# Substitutions in a nanobody against a DUF3892 protein

The surface covered by this nanobody lay mostly on the β-strands of a DUF3892 domain-containing protein from Corynebacterium phocae. It mixed hydrophobic side chains with arginine and lysine, whose charged tips can pair with acids and whose long stems offer nonpolar contact.

Target sequence: MHMKNMTGNTTNWAADLIEGDTQQGRIVSIQRPEGHLVRAKIGGKTHEMTSEKGQAFNMDTITDWVRTLPAQ

Starting nanobody: QVQLVETGGGLVQAGGSLRLSCAASGNILSLFAVGWFRQAPGKQRELVAAISTNGRTKYADSVKGRFTISRDNTKGSVYLQMNSLKPEDTAVYYCAAWLGSGFDDDADYWGRGTQVTVSS

Modelled complex:
């Protein structure tokens, strides 16, 4: 699964989650003082990772995590 | 945690107008589909209006032609313009946000609500 149609900025963004030619869901990435929230919703199911306070995931980490998410 | 904040509720005479606003810290609301729900005492909470990330809208039949949902992506705000208000519109109005592309599943984030009271 991969990300497409990214919107927002480097700190706060969202994208479509794509498998083949089919949109499977969406992902949002929000950097906050209490931690970086990355949340994906696929077929009504929520998948999430959160960093420790004051830390942020790099894009490679988010991309690798997205590859592990199950398609609908 | 994403916190939604509603403003603009209050007391208004029948036939009057109110505008509700919804925002989230960090101006992140533009990343979500957003909707307004309402709940009157003793009634089920109901969807009033929703707007997708790309601007498509949906309305409950009871409010069509009177209410307009809109969004300002530069401010990250969503508005509900309520015209021709009736006593039956009296309720607590909640802002809600969906991570998904539609409004068909449960909303992911909710505001605390704002009271709207329409007097005769």
């Amino acid at each position: 699964m991969h990300m497409k149609n990214m919107t927002g900025n480097t700190t706060n963004w969202a994208a479509d989650l794509i498998e083949g030619d089919t949109q499977q869901g969406r992902i949002v990435s929000i950097q906050r003082p209490e931690g970086h929230l990355v949340r994906a919703k696929i077929g009504g199911k929520t998948h999430e990772m959160t960093s420790e306070k004051g830390q942020a995931f790099n894009m490679d980490t988010i991309t690798d995590w997205v590859r592990t998410l199950p398609a609908q | 945690q994403v916190q939604l904040v509603e403003t603009g509720g209050g007391l208004v005479q029948a036939g009057g107008s109110l505008r509700l606003s919804c925002a989230a810290s960090g101006n992140i609301l533009s990343l979500f589909a957003v909707g307004w729900f309402r709940q009157a005492p003793g009634k089920q909470r109901e969807l009033v209006a929703a707007i997708s990330t790309n601007g498509r809208t949906k309305y409950a039949d009871s409010v069509k032609g009177r209410f307009t949902i809109s969004r300002d992506n530069t401010k990250g705000s969503v508005y509900l313009q309520m015209n021709s208000l009736k006593p039956e519109d009296t309720a607590v109005y909640y802002c809600a946000a969906w991570l998904g592309s539609g409004f068909d599943d449960d909303a992911d984030y909710w505001g605390r609500g704002t009271q709207v009271t329409v007097s005769s």

Residues are numbered sequentially along each chain, not by an antibody convention. In the binder's first recognition loop, CDR1, Ile28 lay against target Asn12 and Ile30, while Leu31 met target Asn12, Trp13 and Ala14. In CDR3, Leu99 rested on target Val28, Arg39, Ala40 and Lys41. Both leucines formed backbone hydrogen bonds with target Arg26. Binder Asp105, Asp106 and Asp108 engaged target Lys41, and binder Tyr109 hydrogen-bonded to target Arg39.

All structures and binding effects described here were computed, not measured in a laboratory. Each trial modified the working design, meaning the best sequence so far, and only predicted improvements were carried forward.

## Trial 1: I28E

The binder with I28E was predicted to be a comparable hit to the starting design. Glutamate kept the contact with target Ile30 and exchanged the one with Asn12 for a salt bridge to target Arg32. Binder Leu31 gained target Ile30, while binder Leu99 lost target Ala40. These changes may have cancelled out, and Ile28 stayed.

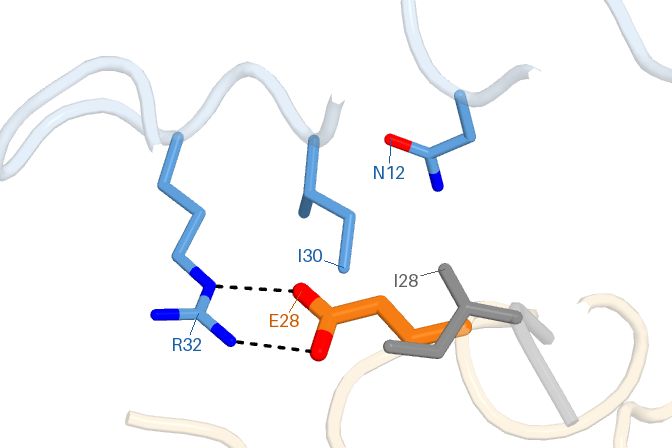
I28E beside target Asn12, Ile30 and Arg32, with the old side chain gray, the new one orange and target residues blue. These views use one predicted model apiece and draw its polar contacts as dashes; a bond that most other predictions lack is treated as absent in the text.

## Trial 2: L31Y and S101K

Per the model, binding after L31Y and S101K moved sharply downward. No reliable bound structure emerged. The bulkier tyrosine may not have fitted where leucine met target Asn12, Trp13 and Ala14, while lysine brought positive charge to a position that had grazed target Arg26. Either could have been responsible.

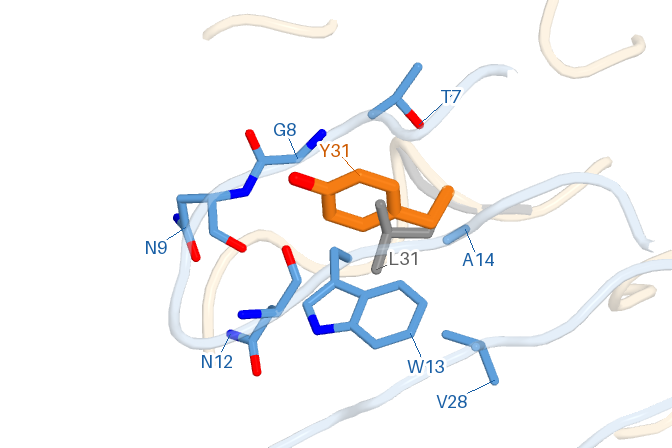
L31Y laid onto the earlier design's pose, near target Asn12, Trp13 and Ala14.

## Trial 3: I28P and L31F

Together, I28P and L31F greatly weakened predicted binding. The nanobody could not be placed with confidence. Proline restricts the backbone and might have bent CDR1 away from target Asn12 and Ile30. Phenylalanine preserved leucine's hydrophobicity but replaced its compact branch with a rigid ring, which may have suited the site poorly.

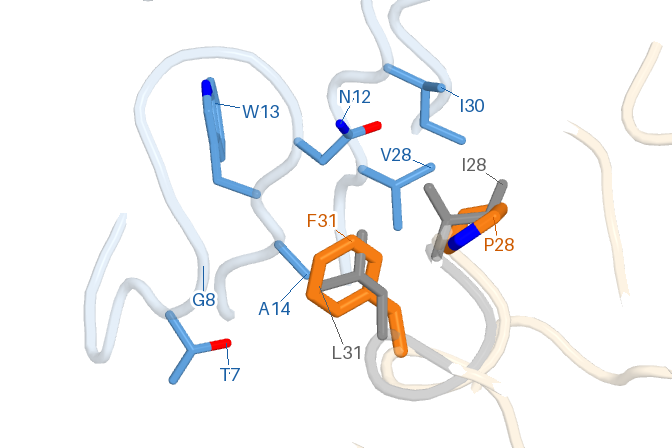
I28P and L31F with target Asn12, Trp13, Ala14 and Ile30.

## Trial 4: A33P

The A33P variant was expected to bind more weakly than the working design. Alanine had made no stable target contact, and proline only brushed target Arg26. Binder Gly26 gained a backbone hydrogen bond to target Asn12, but CDR3 lost those from Leu99 to target Arg26 and from Asp106 to target Lys41. Leu99 also left target Ala40. The cost therefore seemed indirect, arising from how CDR3 was seated.

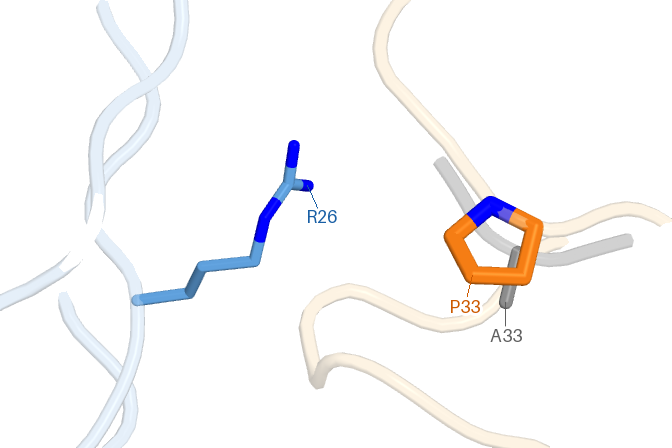
A33P beside target Arg26.

## Trial 5: I28E and A33P

The binder with both I28E and A33P was a stronger predicted hit than the working design. Glu28 again gave up target Asn12, kept Ile30 and paired with Arg32. Binder Leu31 traded target Ala14 for Ile30. CDR3 still lost its contact with target Ala40 and its backbone bond to Lys41, but the bond from binder Leu99 to target Arg26 survived.

Neither substitution had helped alone, so the benefit belonged to the combination. Perhaps the salt bridge held the stiffened loop in a more useful position. Both were carried forward.

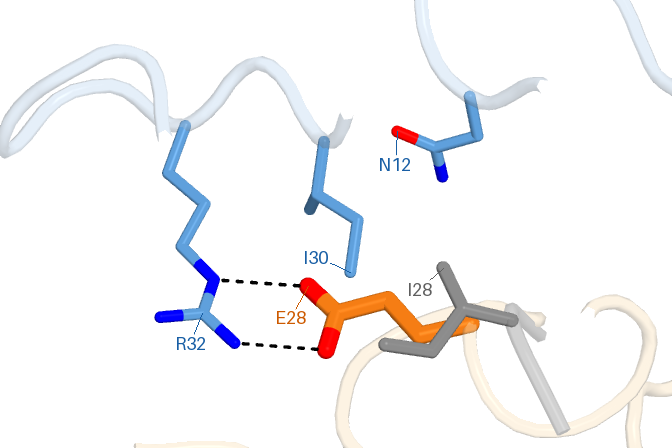
I28E with target Asn12, Ile30 and Arg32.

## Trial 6: G102E

Modelled binding after G102E moved neither up nor down to any clear degree. Neither glycine nor glutamate made a lasting target contact from this CDR3 position. Binder Leu31 regained target Ala14 without evident benefit, and the working design was unchanged.

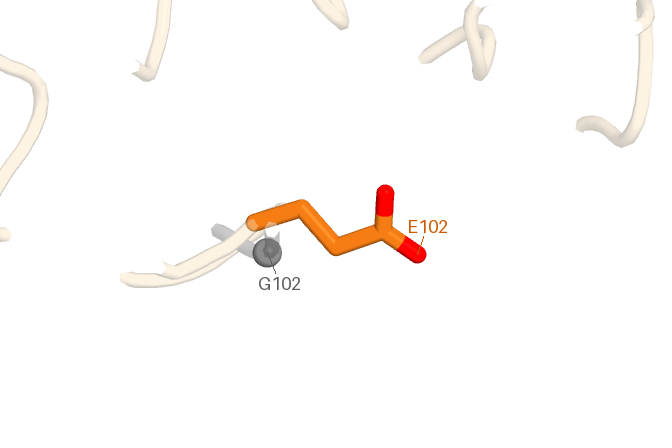
G102E, with no target residue close enough to draw.

## Trial 7: L31H

L31H severely weakened predicted binding. Leucine had nestled against target Asn12, Trp13 and Ile30, whereas histidine gave no dependable binding arrangement. Its flat, polar ring was probably a poor match for this partly hydrophobic patch. Here a change at binder position 31 was sufficient by itself to disrupt the modelled complex.

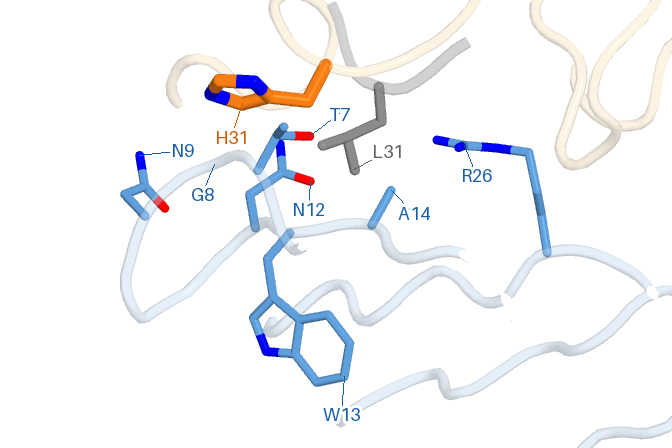
L31H among target Asn12, Trp13, Ala14 and Arg26.

## Trial 8: L99Q and D108Y

The variant with L99Q and D108Y was expected to bind far more weakly than the working design. Its position on the target was uncertain. Glutamine put a polar amide where leucine had covered target Val28 and Lys41, and tyrosine removed the charge that had paired with that lysine. The two effects could not be separated.

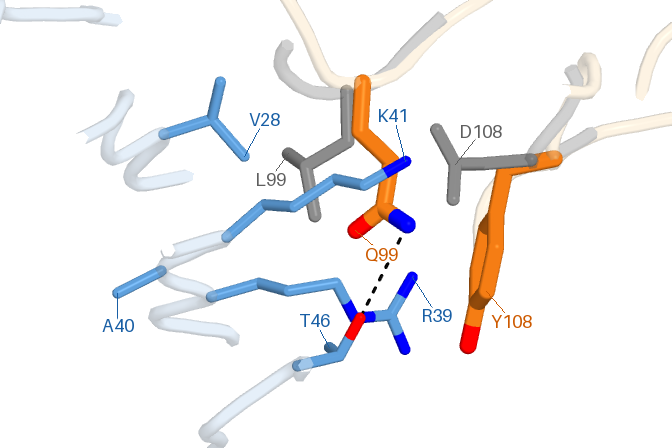
L99Q and D108Y near target Val28, Arg39 and Lys41.

## Trial 9: L31S

The binder with L31S was a much weaker predicted hit than the working design. No convincing complex formed in the model. Small, polar serine was unlikely to crowd anything, so the probable cause was the loss of leucine's nonpolar surface against target Trp13 and Ile30.

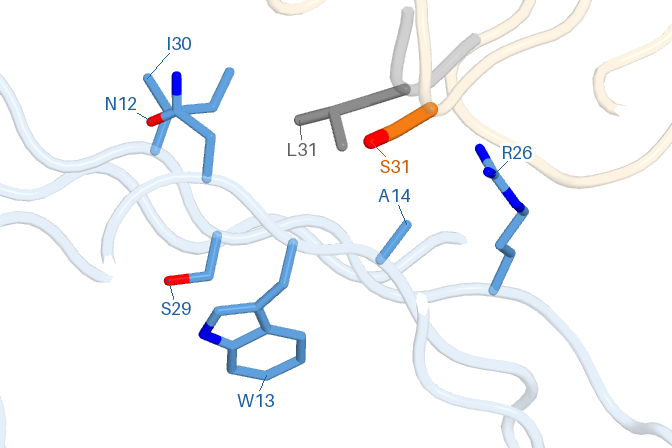
L31S laid onto the earlier design's pose, with target Asn12, Trp13, Arg26 and Ile30.

## Trial 10: E28L and G100S

Per the model, binding after E28L and G100S fell far below that of the working design. Leu28 touched target Asn12 and Ile30 but could not form the salt bridge to Arg32. Ser100 kept glycine's faint contact with target Arg26 but not with Lys41. Binder Gln1 and Tyr109 lost their hydrogen bonds to target Arg32 and Arg39, respectively, and binder Leu31 left target Ile30. Losing the charge plausibly mattered, although replacing a flexible glycine could also have strained CDR3.

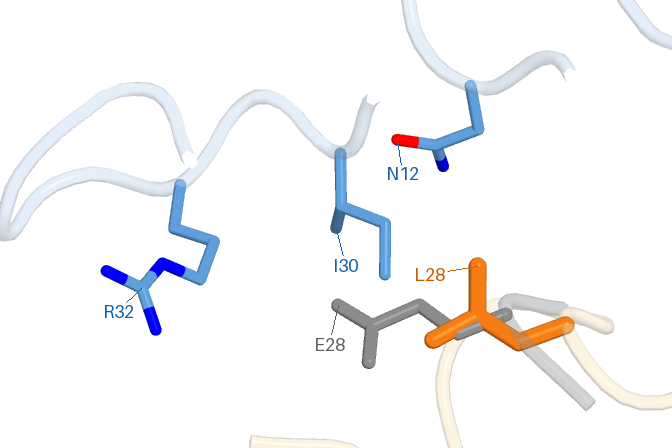
E28L with target Asn12, Ile30 and Arg32.

## Trial 11: D105Q

D105Q had essentially no effect on predicted binding. Although Asp105 had formed a salt bridge with target Lys41 at the start, it only skimmed that residue in the working design. Glutamine made similarly light contact with target Lys41 and Gly44, suggesting that the charge contributed little here. Aspartate was retained.

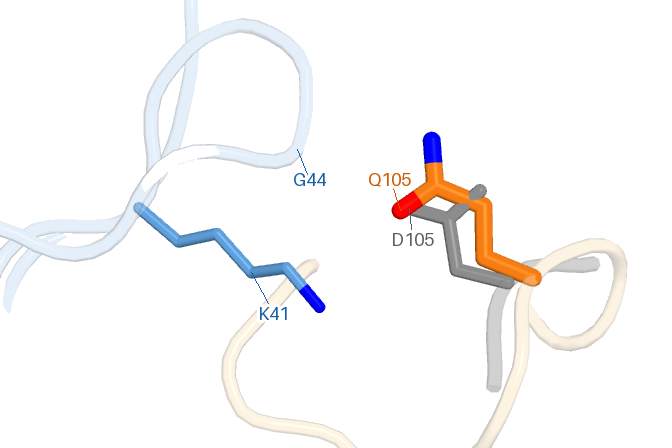
D105Q near target Lys41 and Gly44.

## Trial 12: W98Y

The W98Y variant was expected to bind more strongly than the working design, and replaced it. Both rings made only marginal contact with target Arg26, so the gains appeared elsewhere. Binder Leu31 recovered target Ala14, binder Ser101 settled against target Arg26, and binder Asp106 restored its backbone hydrogen bond to target Lys41. The smaller aromatic ring may have let the loops sit more closely.

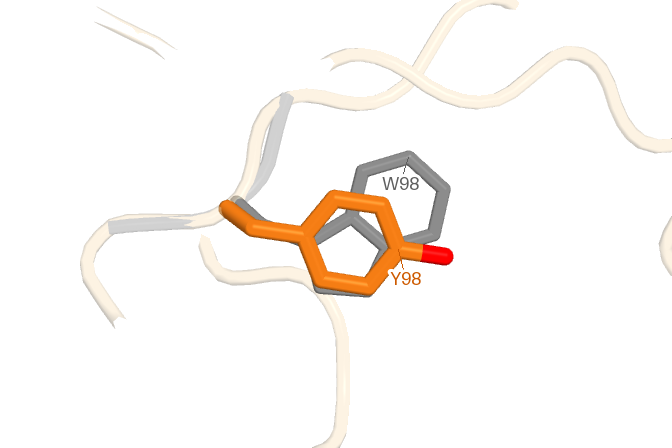
W98Y, with no target residue near enough to show.

## Trial 13: T53W

The binder with T53W was predicted to be a far weaker hit than the working design. Threonine in CDR2 had just reached target Arg26, and with tryptophan no trustworthy placement was found. The large indole may have crowded that arginine, the hydrogen-bond partner of binder Leu31 and Leu99. A light contact need not mean there is room to spare.

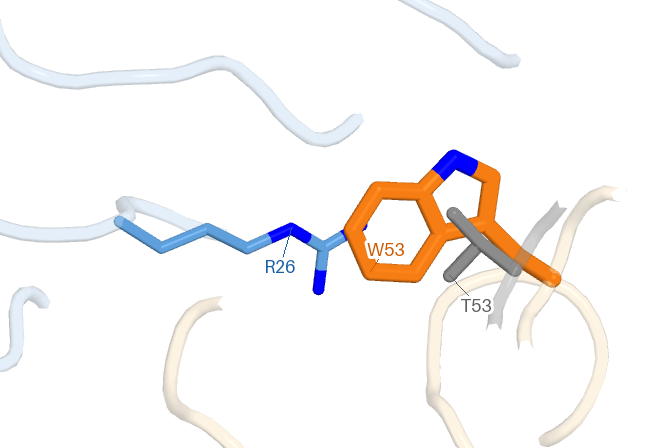
T53W beside target Arg26.

## Trial 14: F32A and L99D

Computed binding after F32A and L99D dropped steeply. The bound arrangement became unclear. Binder Phe32 had covered target Val28 and Ile30, while binder Leu99 had lain against target Val28, Arg39 and Lys41. Alanine removed a ring and aspartate introduced a charge, so together they probably stripped the hydrophobic cover from target Val28. Any attraction to the nearby basic residues did not compensate.

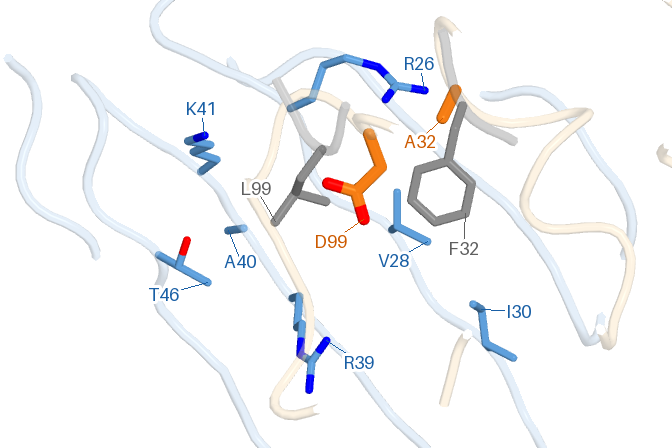
F32A and L99D laid onto the earlier design's pose, with target Val28, Ile30, Arg39 and Lys41.

## Trial 15: Y98L

Y98L greatly weakened predicted binding. Leucine lacked even tyrosine's slight contact with target Arg26, and that arginine also lost its backbone bond with binder Leu99 and its packing with binder Ser101. New contacts, from Leu99 to target Ala40 and a salt bridge from binder Asp108 to target Arg39, did not make up the difference. Since tryptophan had also served, an aromatic ring at position 98 probably supported the shape of CDR3.

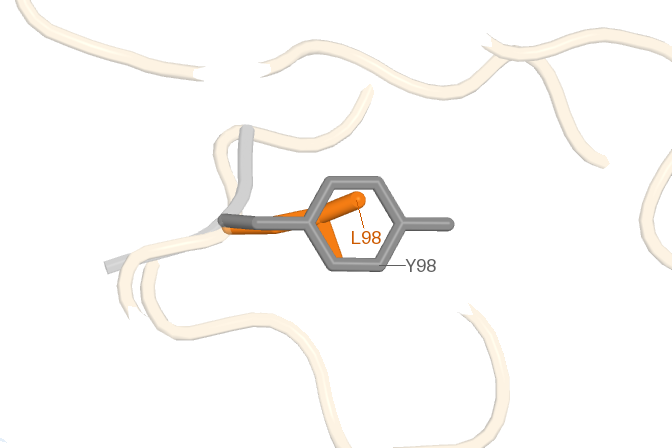
Y98L, with no target residue within drawing range.

## Trial 16: G102E

The G102E variant, now built on the design containing Tyr98, was expected to bind more strongly than the working design, and was carried forward. Position 102 had no persistent target contact before or after. Binder Ser101 even lost its packing against target Arg26, and binder Asp106 its backbone bond to target Lys41. The contacts thus did not explain the gain, although the contrast with trial 6 suggested that the surrounding sequence mattered.

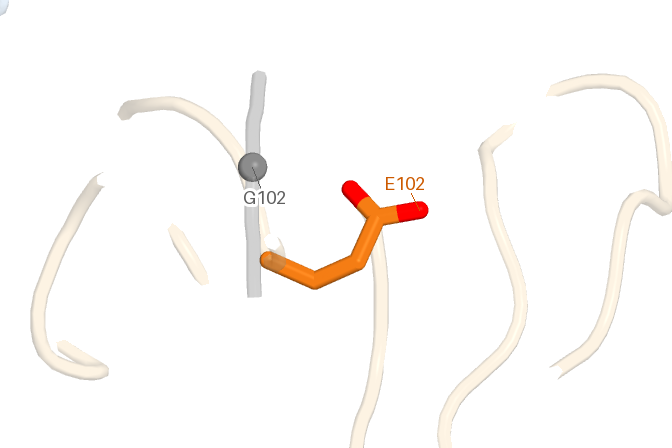
G102E, with no target residue close enough to appear.

## Trial 17: L99R

The binder with L99R was a far weaker predicted hit than the working design. Leucine had fitted among target Val28, Arg39, Lys41 and Thr46, whereas arginine yielded no well-defined complex. A long, positive side chain would probably both crowd this site and repel its basic residues.

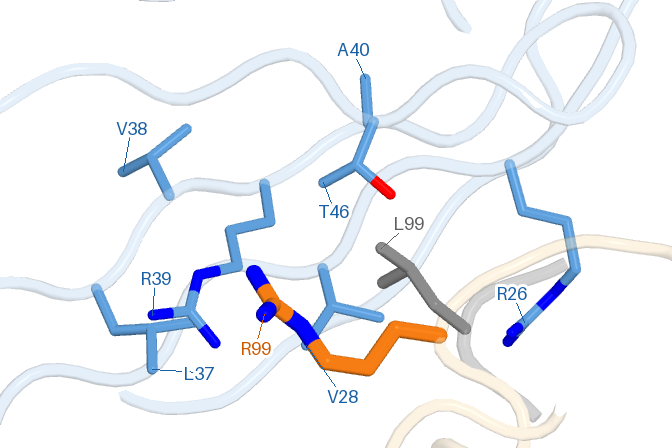
L99R laid onto the earlier design's pose, near target Arg26, Val28, Arg39 and Thr46.

## Trial 18: L31V

Per the model, binding after L31V moved downward. Valine kept target Asn12 and Trp13 and the backbone bond to Arg26, but no longer reached Ala14 or Ile30. Binder Asp104 gained a salt bridge to target Lys41 without offsetting the loss. This was milder than the histidine or serine results, consistent with valine having suitable chemistry but too little length.

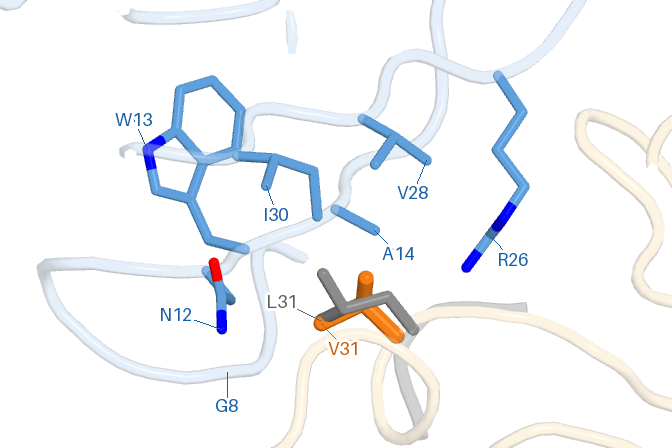
L31V among target Asn12, Trp13, Ala14, Arg26 and Ile30.

## Trial 19: F32D and P33A

F32D with P33A drastically weakened predicted binding. The nanobody's orientation could no longer be established. Aspartate put a charge where phenylalanine had shielded target Val28 and Ile30, and alanine undid the proline that had helped alongside binder Glu28. Either or both could have caused the loss.

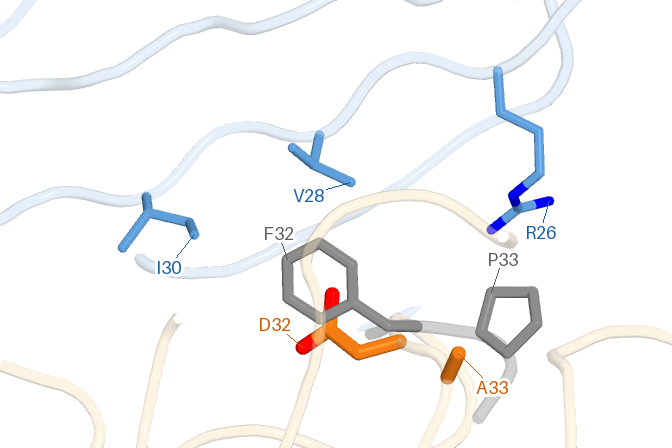
F32D and P33A with target Arg26, Val28 and Ile30.

## The final design

The best design came from trial 16 and carried I28E, A33P, W98Y and G102E. It was predicted to bind far better than the starting nanobody, with a confidently modelled interface.

Final sequence: QVQLVETGGGLVQAGGSLRLSCAASGNELSLFPVGWFRQAPGKQRELVAAISTNGRTKYADSVKGRFTISRDNTKGSVYLQMNSLKPEDTAVYYCAAYLGSEFDDDADYWGRGTQVTVSS

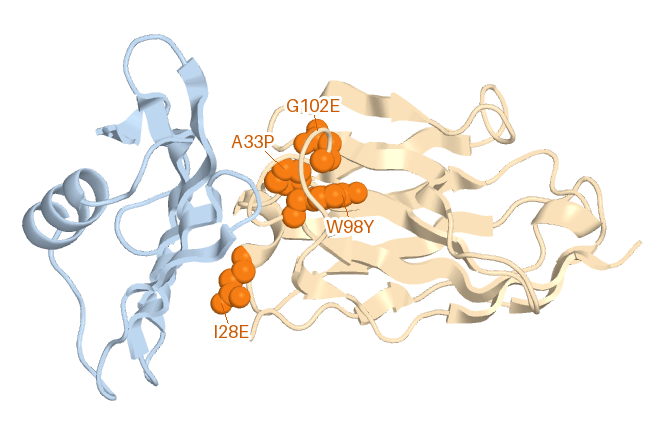
The whole final complex, with the target pale blue, the binder pale orange and the side chains changed from the start as orange spheres.

## What this target wanted from a binder

The predictions favored a hydrophobic center. Binder Leu31 covered target Asn12, Trp13, Ala14 and Ile30, and binder Leu99 covered target Val28, Arg39, Lys41 and Thr46, with both making backbone hydrogen bonds to target Arg26. Binder Phe32 added a ring over target Val28 and Ile30, although it was never changed alone.

Around this center, the favored design supplied partners for basic residues. Binder Glu28 and Gln1 engaged target Arg32, binder Asp108 paired with target Lys41, and binder Tyr109 hydrogen-bonded to target Arg39. Binder positions with little direct contact also counted: the predictions preferred Pro33 together with Glu28, an aromatic residue at 98, ideally tyrosine, and Glu102 once Tyr98 was present.

The predictions argued against shorter or polar side chains at binder position 31, positive charge at 99, leucine at 98 and a bulky ring at 53. Large aromatics at 31, polar or acidic residues at 99 and removal of the ring at 32 also looked unfavorable, though that evidence came only from paired substitutions.